This 70-residue helical minibinder rests against the loops and short strands of a RICIN domain-containing protein from Streptomyces.

Target: MRVLSRVLIVVAGVALSSGHACPSVAVSQDASVLVTRTLKNLGTQGCLSDEGQDIAAVDECAAGSTRQQWDVSGPAIAQRLRNVATGQCLSDGGEGVAVMGPCGEPPHVEPASLWVGTGPEGARQFRNLVTGQCLAAIPGITVAVIGQCSDATNQQWGTAG

Starting binder: SFFETLRAQLRALLDGKADTVEMLEEMRREVDRVQRENAGPPRSPAHARLQKLARAVRYAIEKSLRALAQ

On binder helix 1, Phe3 and Arg7 meet the target loop around Glu95, while Leu10, Leu13 and Leu14 cover a hydrophobic patch including target Ile138 and Val145. Helix 2 touches target Ile141. Helix 3 crosses target Ile55 and Thr142, pairing basic side chains with nearby acidic ones.

All structures and effects on binding here are predictions, not measurements. Each step changes binder residues in the reference, the best design so far, and only favorable steps carry forward.

## Step 1: F3N/A60V

Phe3 rests on target Glu95, and Ala60 meets target Thr142 and Val143. What follows from F3N/A60V?

Result: The pair is computed to be unfavorable. Val60 adds target Ile55, but Asn3 only grazes Glu95, which loses its salt bridge to binder Arg49. Loosening that loop may outweigh the gain.

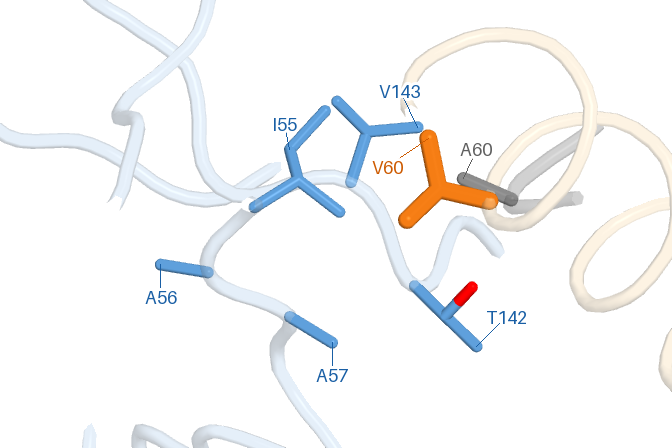
A60V beside target Ile55, Thr142 and Val143, with the old side chain gray, the new one orange and target residues blue. Only one of the repeated predictions is pictured each time, with dashes for its possible hydrogen bonds; the discussion ignores those that don't recur across predictions.

## Step 2: L24A/R55M/A56V

Leu24 touches target Ile141, Ala56 touches target Ile55, and Arg55 has no steady partner. How does L24A/R55M/A56V fare?

Result: It is computed to be strongly unfavorable. No reliable binding arrangement emerges, so the cause remains open.

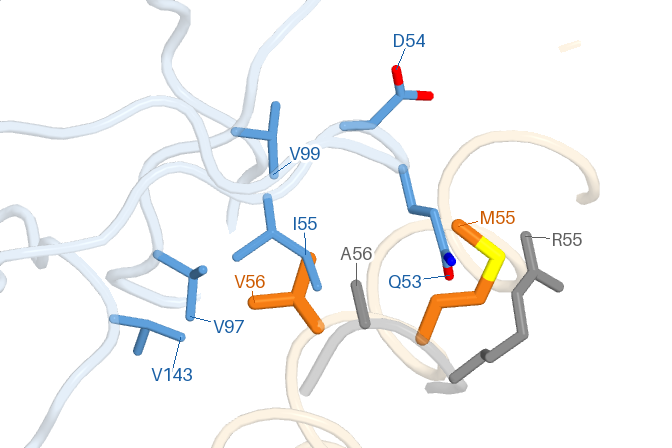
A56V and R55M near target Gln53, Asp54 and Ile55.

## Step 3: A56V/L68V

Ala56 sits against target Ile55, while Leu68 skims target Gly140. What does A56V/L68V do?

Result: The computed effect is unfavorable. Val56 also reaches target Val99, but binder Arg7 trades its hydrogen bond to target Gly94 for a salt bridge with Glu95. The branched side chain may nudge the helices out of position.

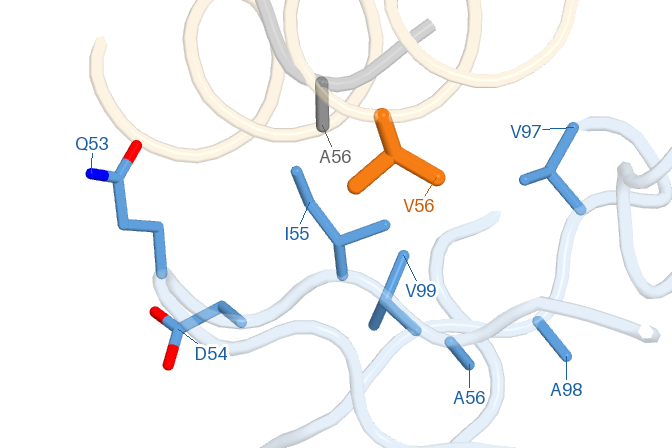
A56V beside target Ile55 and Val99.

## Step 4: F3K/L6M

Phe3 lies on target Glu95, which Leu6 only brushes. How does this acidic neighbor receive F3K/L6M?

Result: This is computed to be strongly unfavorable. Both new residues touch Glu95, yet Lys3 forms no salt bridge and binder Arg49 loses its own. Flexible chains may support this loop less well than a ring.

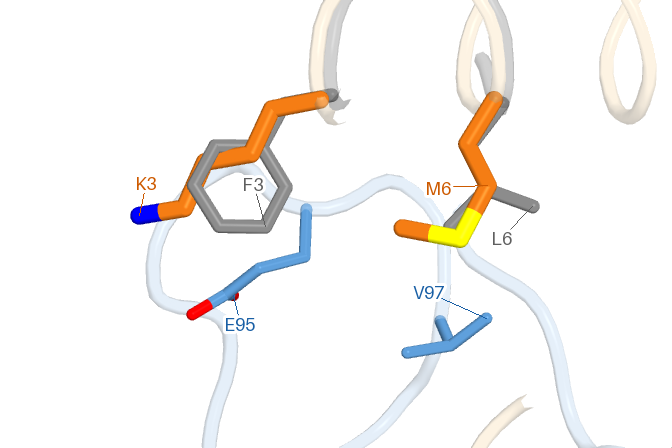
F3K and L6M near target Glu95 and Val97.

## Step 5: E30F/L53I

Glu30 has no lasting target contact, and Leu53 leans on target Glu95. What comes of E30F/L53I?

Result: Computed to be favorable, this becomes the reference. Ile53 adds target Val99, although binder Lys52 loses its salt bridge to target Asp54. Phe30 stays off the interface, so improved packing at 53 is plausible, but neither change is isolated.

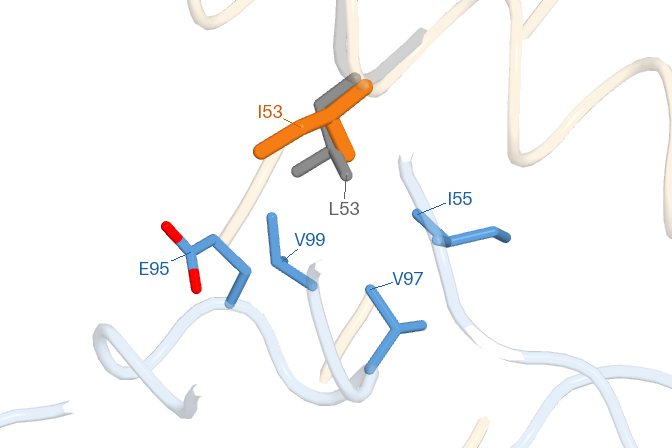
L53I beside target Glu95, Val97 and Val99.

## Step 6: L10V/R55N

In this reference, Leu10 touches target Val145 and Arg55 forms a salt bridge with target Asp54. What happens with L10V/R55N?

Result: The shorter pair is computed to be unfavorable. Val10 keeps Val145, but Asn55 merely grazes target Gln53. The lost charge pairing probably contributes.

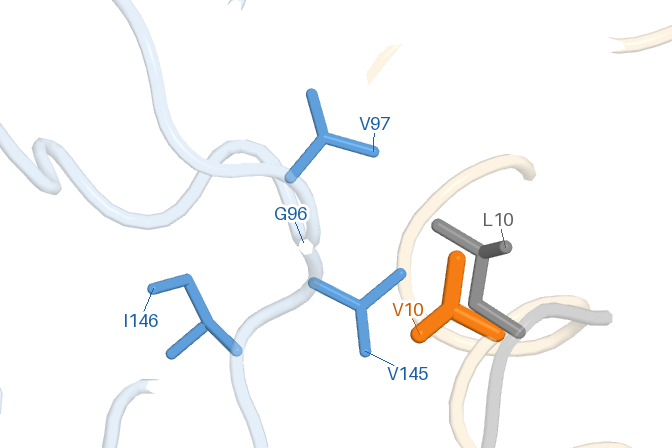
L10V near target Val97 and Val145.

## Step 7: L24D/K63N

Leu24 brushes target Ile141, while Lys63 pairs with target Glu51 and Asp59 and touches Thr142. Where does L24D/K63N lead?

Result: The computed outcome is strongly unfavorable, and the binder sits differently. Asp24 has no steady partner and Asn63 keeps only Thr142. A short, neutral amide cannot replace lysine's salt bridges, which may anchor helix 3.

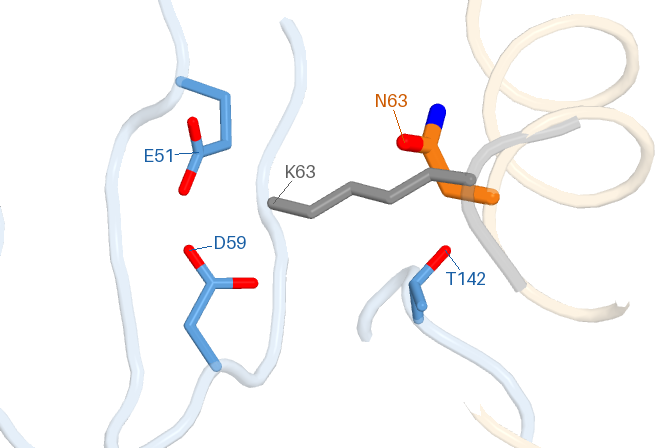
K63N beside target Glu51, Asp59 and Thr142.

## Step 8: L14Q/R49L

Leu14 covers target Ile138, and Arg49 pairs with target Glu95. What if L14Q/R49L makes the first polar and the second hydrophobic?

Result: That is computed to be strongly unfavorable. Gln14 still meets Ile138, but Leu49 shifts to target Gly93 and binder Leu10 leaves target Val145. Both the polar link and the hydrophobic cover appear to suffer.

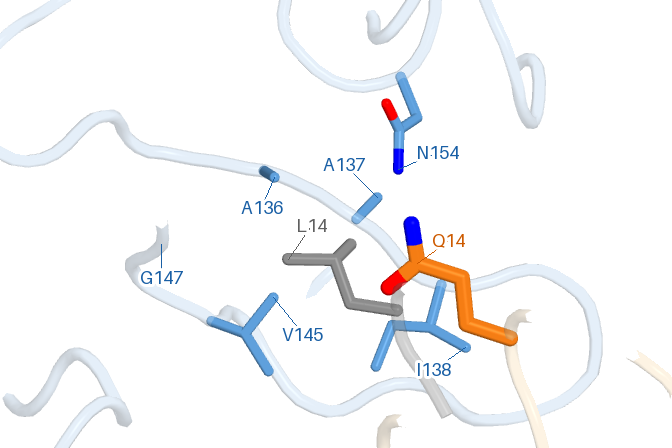
L14Q near target Ile138 and Val145.

## Step 9: R49L/A60S

Arg49 bridges to target Glu95, and the Ala60 backbone hydrogen-bonds to target Thr142. How does R49L/A60S compare?

Result: It is computed to be strongly unfavorable, with no dependable placement. Leucine's inability to hydrogen-bond with Glu95 may matter, though serine's share is unknown.

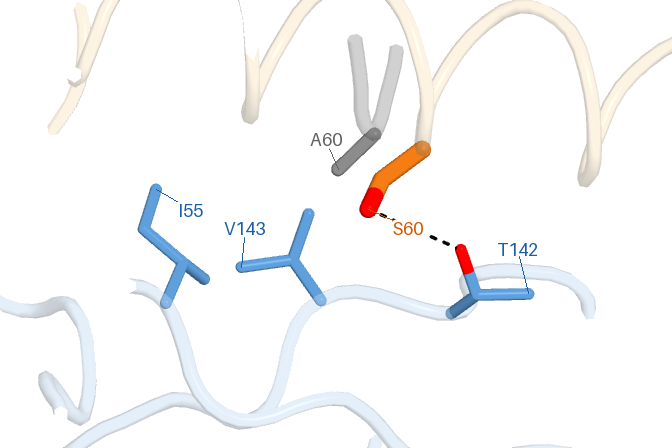
A60S beside target Ile55, Thr142 and Val143.

## Step 10: F3M/L14E/A60W

Phe3, Leu14 and Ala60 meet target Glu95, Ile138 and Thr142, respectively. What does F3M/L14E/A60W bring?

Result: The combination is computed to be strongly unfavorable, leaving the binder's position uncertain. A charge on the hydrophobic patch and a bulky ring at 60 are both suspects.

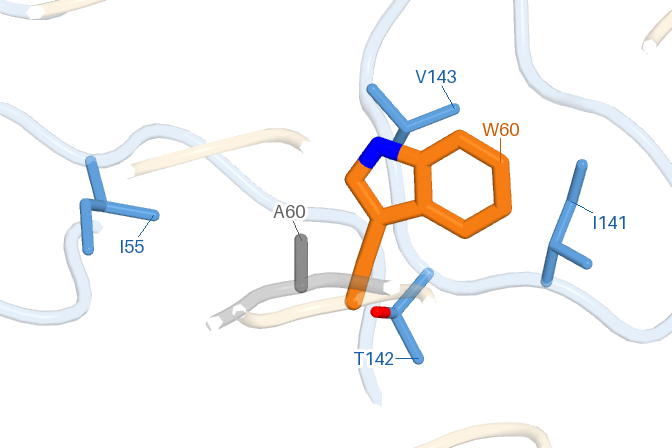
A60W among target Ile55, Ile141, Thr142 and Val143.

## Step 11: L14M/I53L

Leu14 touches target Ile138, and Ile53 spans target Glu95 and Val99. What about L14M/I53L, which restores the original residue at 53?

Result: Together they are computed to be unfavorable. Met14 adds target Val145 and Gly147, and Leu53 keeps the same partners, so the contacts do not explain the decline.

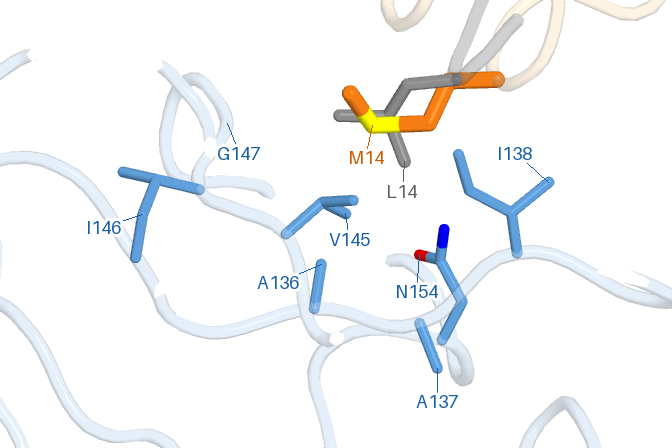
L14M near target Ile138, Val145 and Gly147.

## Step 12: R7H/L14F/K52R

Arg7 hydrogen-bonds to the target Gly94 backbone, while Leu14 and Lys52 touch target Ile138 and Asp54. How does R7H/L14F/K52R turn out?

Result: The computed effect is strongly unfavorable, without a trustworthy complex. Histidine may fall short of Gly94, or phenylalanine may fit poorly at 14.

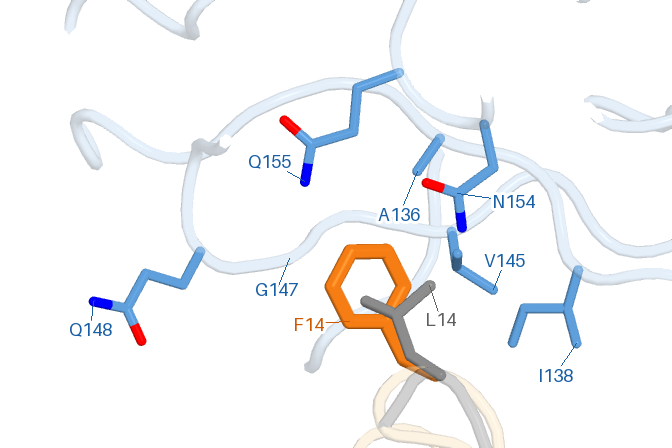
L14F near target Ile138, Val145 and Gln148.

## Step 13: R49D/I53L

Arg49 pairs with target Glu95, and Ile53 touches both it and target Val99. What does R49D/I53L do?

Result: This is computed to be strongly unfavorable, and the binder cannot be placed reliably. Repulsion between Asp49 and Glu95 is a likely contributor.

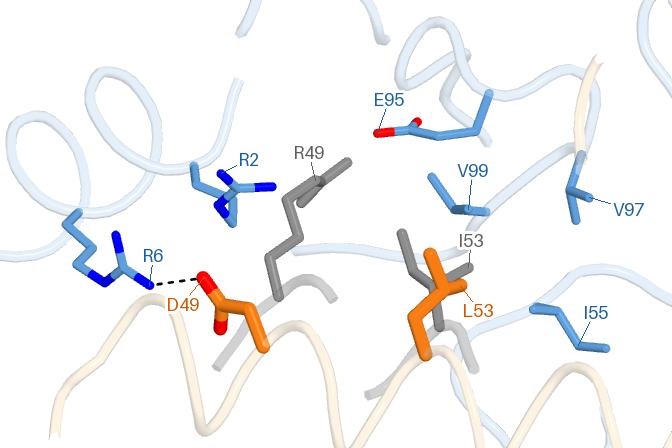
R49D and I53L near target Glu95, Val97 and Val99.

## Step 14: R49K/A56R

Arg49 bridges to target Glu95, and Ala56 lies against target Ile55. Does R49K/A56R help or hurt?

Result: It is computed to be strongly unfavorable. Lys49 keeps the bridge, and Arg56 bonds with target Gln53 and Asp54. However, binder Arg55 loses its bridge to Asp54 and Ala60 its hydrogen bond to target Thr142, suggesting that bulk at 56 displaces helix 3.

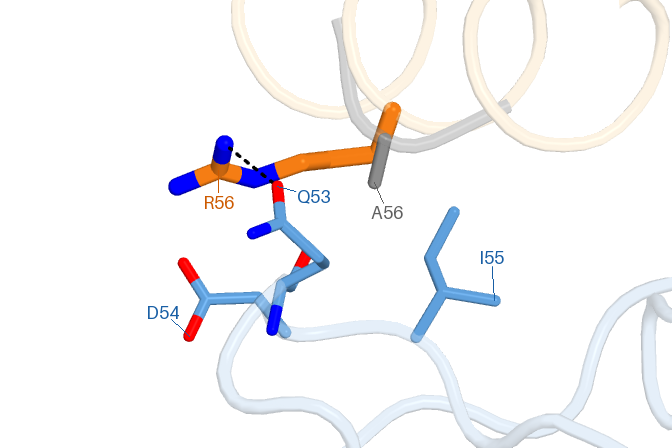
A56R beside target Gln53, Asp54 and Ile55.

## Step 15: R49H/Y59R

Arg49 pairs with target Glu95, while Tyr59 hydrogen-bonds to target Glu51 and touches Gln53. What follows from R49H/Y59R?

Result: The pair is computed to be favorable and joins the reference. His49 hydrogen-bonds to Glu95 and Arg59 to Gln53, although binder Lys63 loses its bridge to Glu51. A hydrogen bond apparently suffices at 49, and arginine may suit the acidic surroundings of 59.

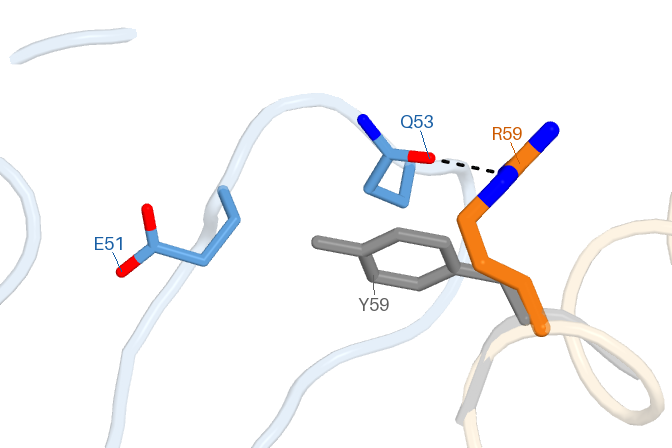
Y59R beside target Glu51 and Gln53.

## Step 16: L10F/K52R/A60Q

Leu10 touches target Gly96 and Val145, Lys52 touches target Asp54, and the Ala60 backbone bonds to target Thr142. How do the larger residues of L10F/K52R/A60Q fare?

Result: They are computed to be favorable and are kept. Phe10 spreads over target Val97, Val143 and Val145, and Arg52 stays on Asp54. Gln60 retains the backbone bond, adds hydrogen bonds to target Glu51 and Thr142, and lies against Ile55 and Val143. Binder Lys63 regains Glu51. Fuller packing and added polar links may both contribute.

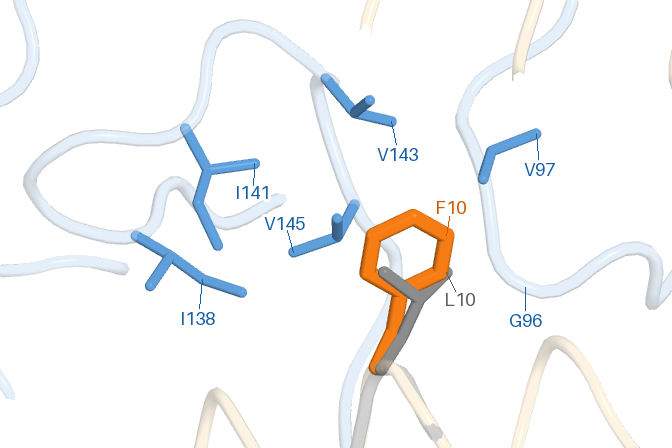
L10F among target Val97, Val143 and Val145.

## Step 17: L14R/L68Y

Leu14 now covers target Ile138 and Val145, and Leu68 rests on target Gly140. What comes of L14R/L68Y?

Result: The computed outcome is unfavorable. Tyr68 keeps Gly140, but Arg14 exchanges Val145 for target Gly147, and binder Arg11 loses a hydrogen bond to target Gln148. A charged group probably suits this patch less well than leucine.

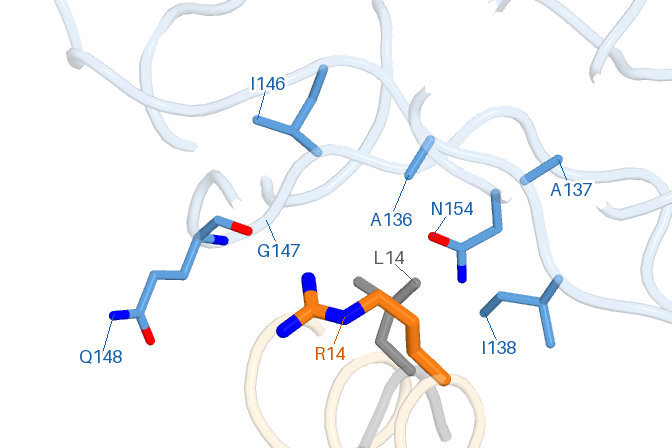
L14R near target Ile138, Gly147 and Gln148.

## What this target wants

The best design comes from step 16 and carries L10F/E30F/R49H/K52R/L53I/Y59R/A60Q. Against the start, it is computed to be strongly favorable, with a confidently predicted interface.

Final binder: SFFETLRAQFRALLDGKADTVEMLEEMRRFVDRVQRENAGPPRSPAHAHLQRIARAVRRQIEKSLRALAQ

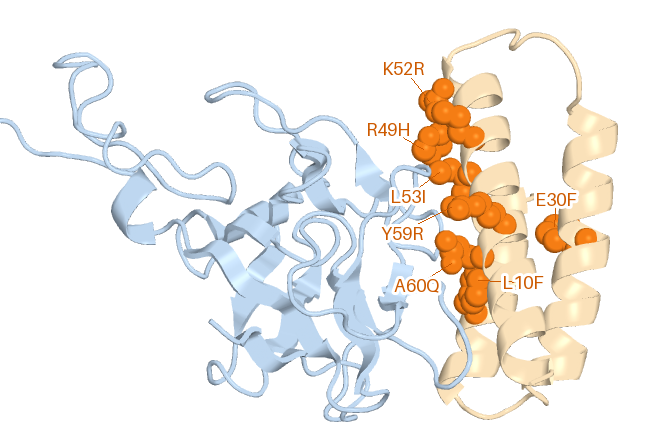
The final complex, with the target pale blue, the binder pale orange and side chains that differ from the start as orange spheres.

Because changes came in groups, preferences at single positions are inferences. The predictions favor a hydrophobic center: binder Phe10 over the target's valines, Leu14 on target Ile138, Ile53 on target Val99, and a small Ala56 against target Ile55.

Around it, they favor well-placed hydrogen-bond donors. Binder Arg7 and His49, alongside the Phe3 ring, hold the target's Gly94–Glu95 loop. Binder Gln60 and Ser64 bond to target Thr142, Arg59 lies by target Gln53, and positive Lys63 pairs with target Glu51 and Asp59.

The predictions disfavor designs that replace Phe3 or Leu14, enlarge Ala56, put leucine or an acid at 49, place tryptophan at 60, or remove the charge at 63. Extra contacts seem to offer little when they displace the existing bonds to the target's loops.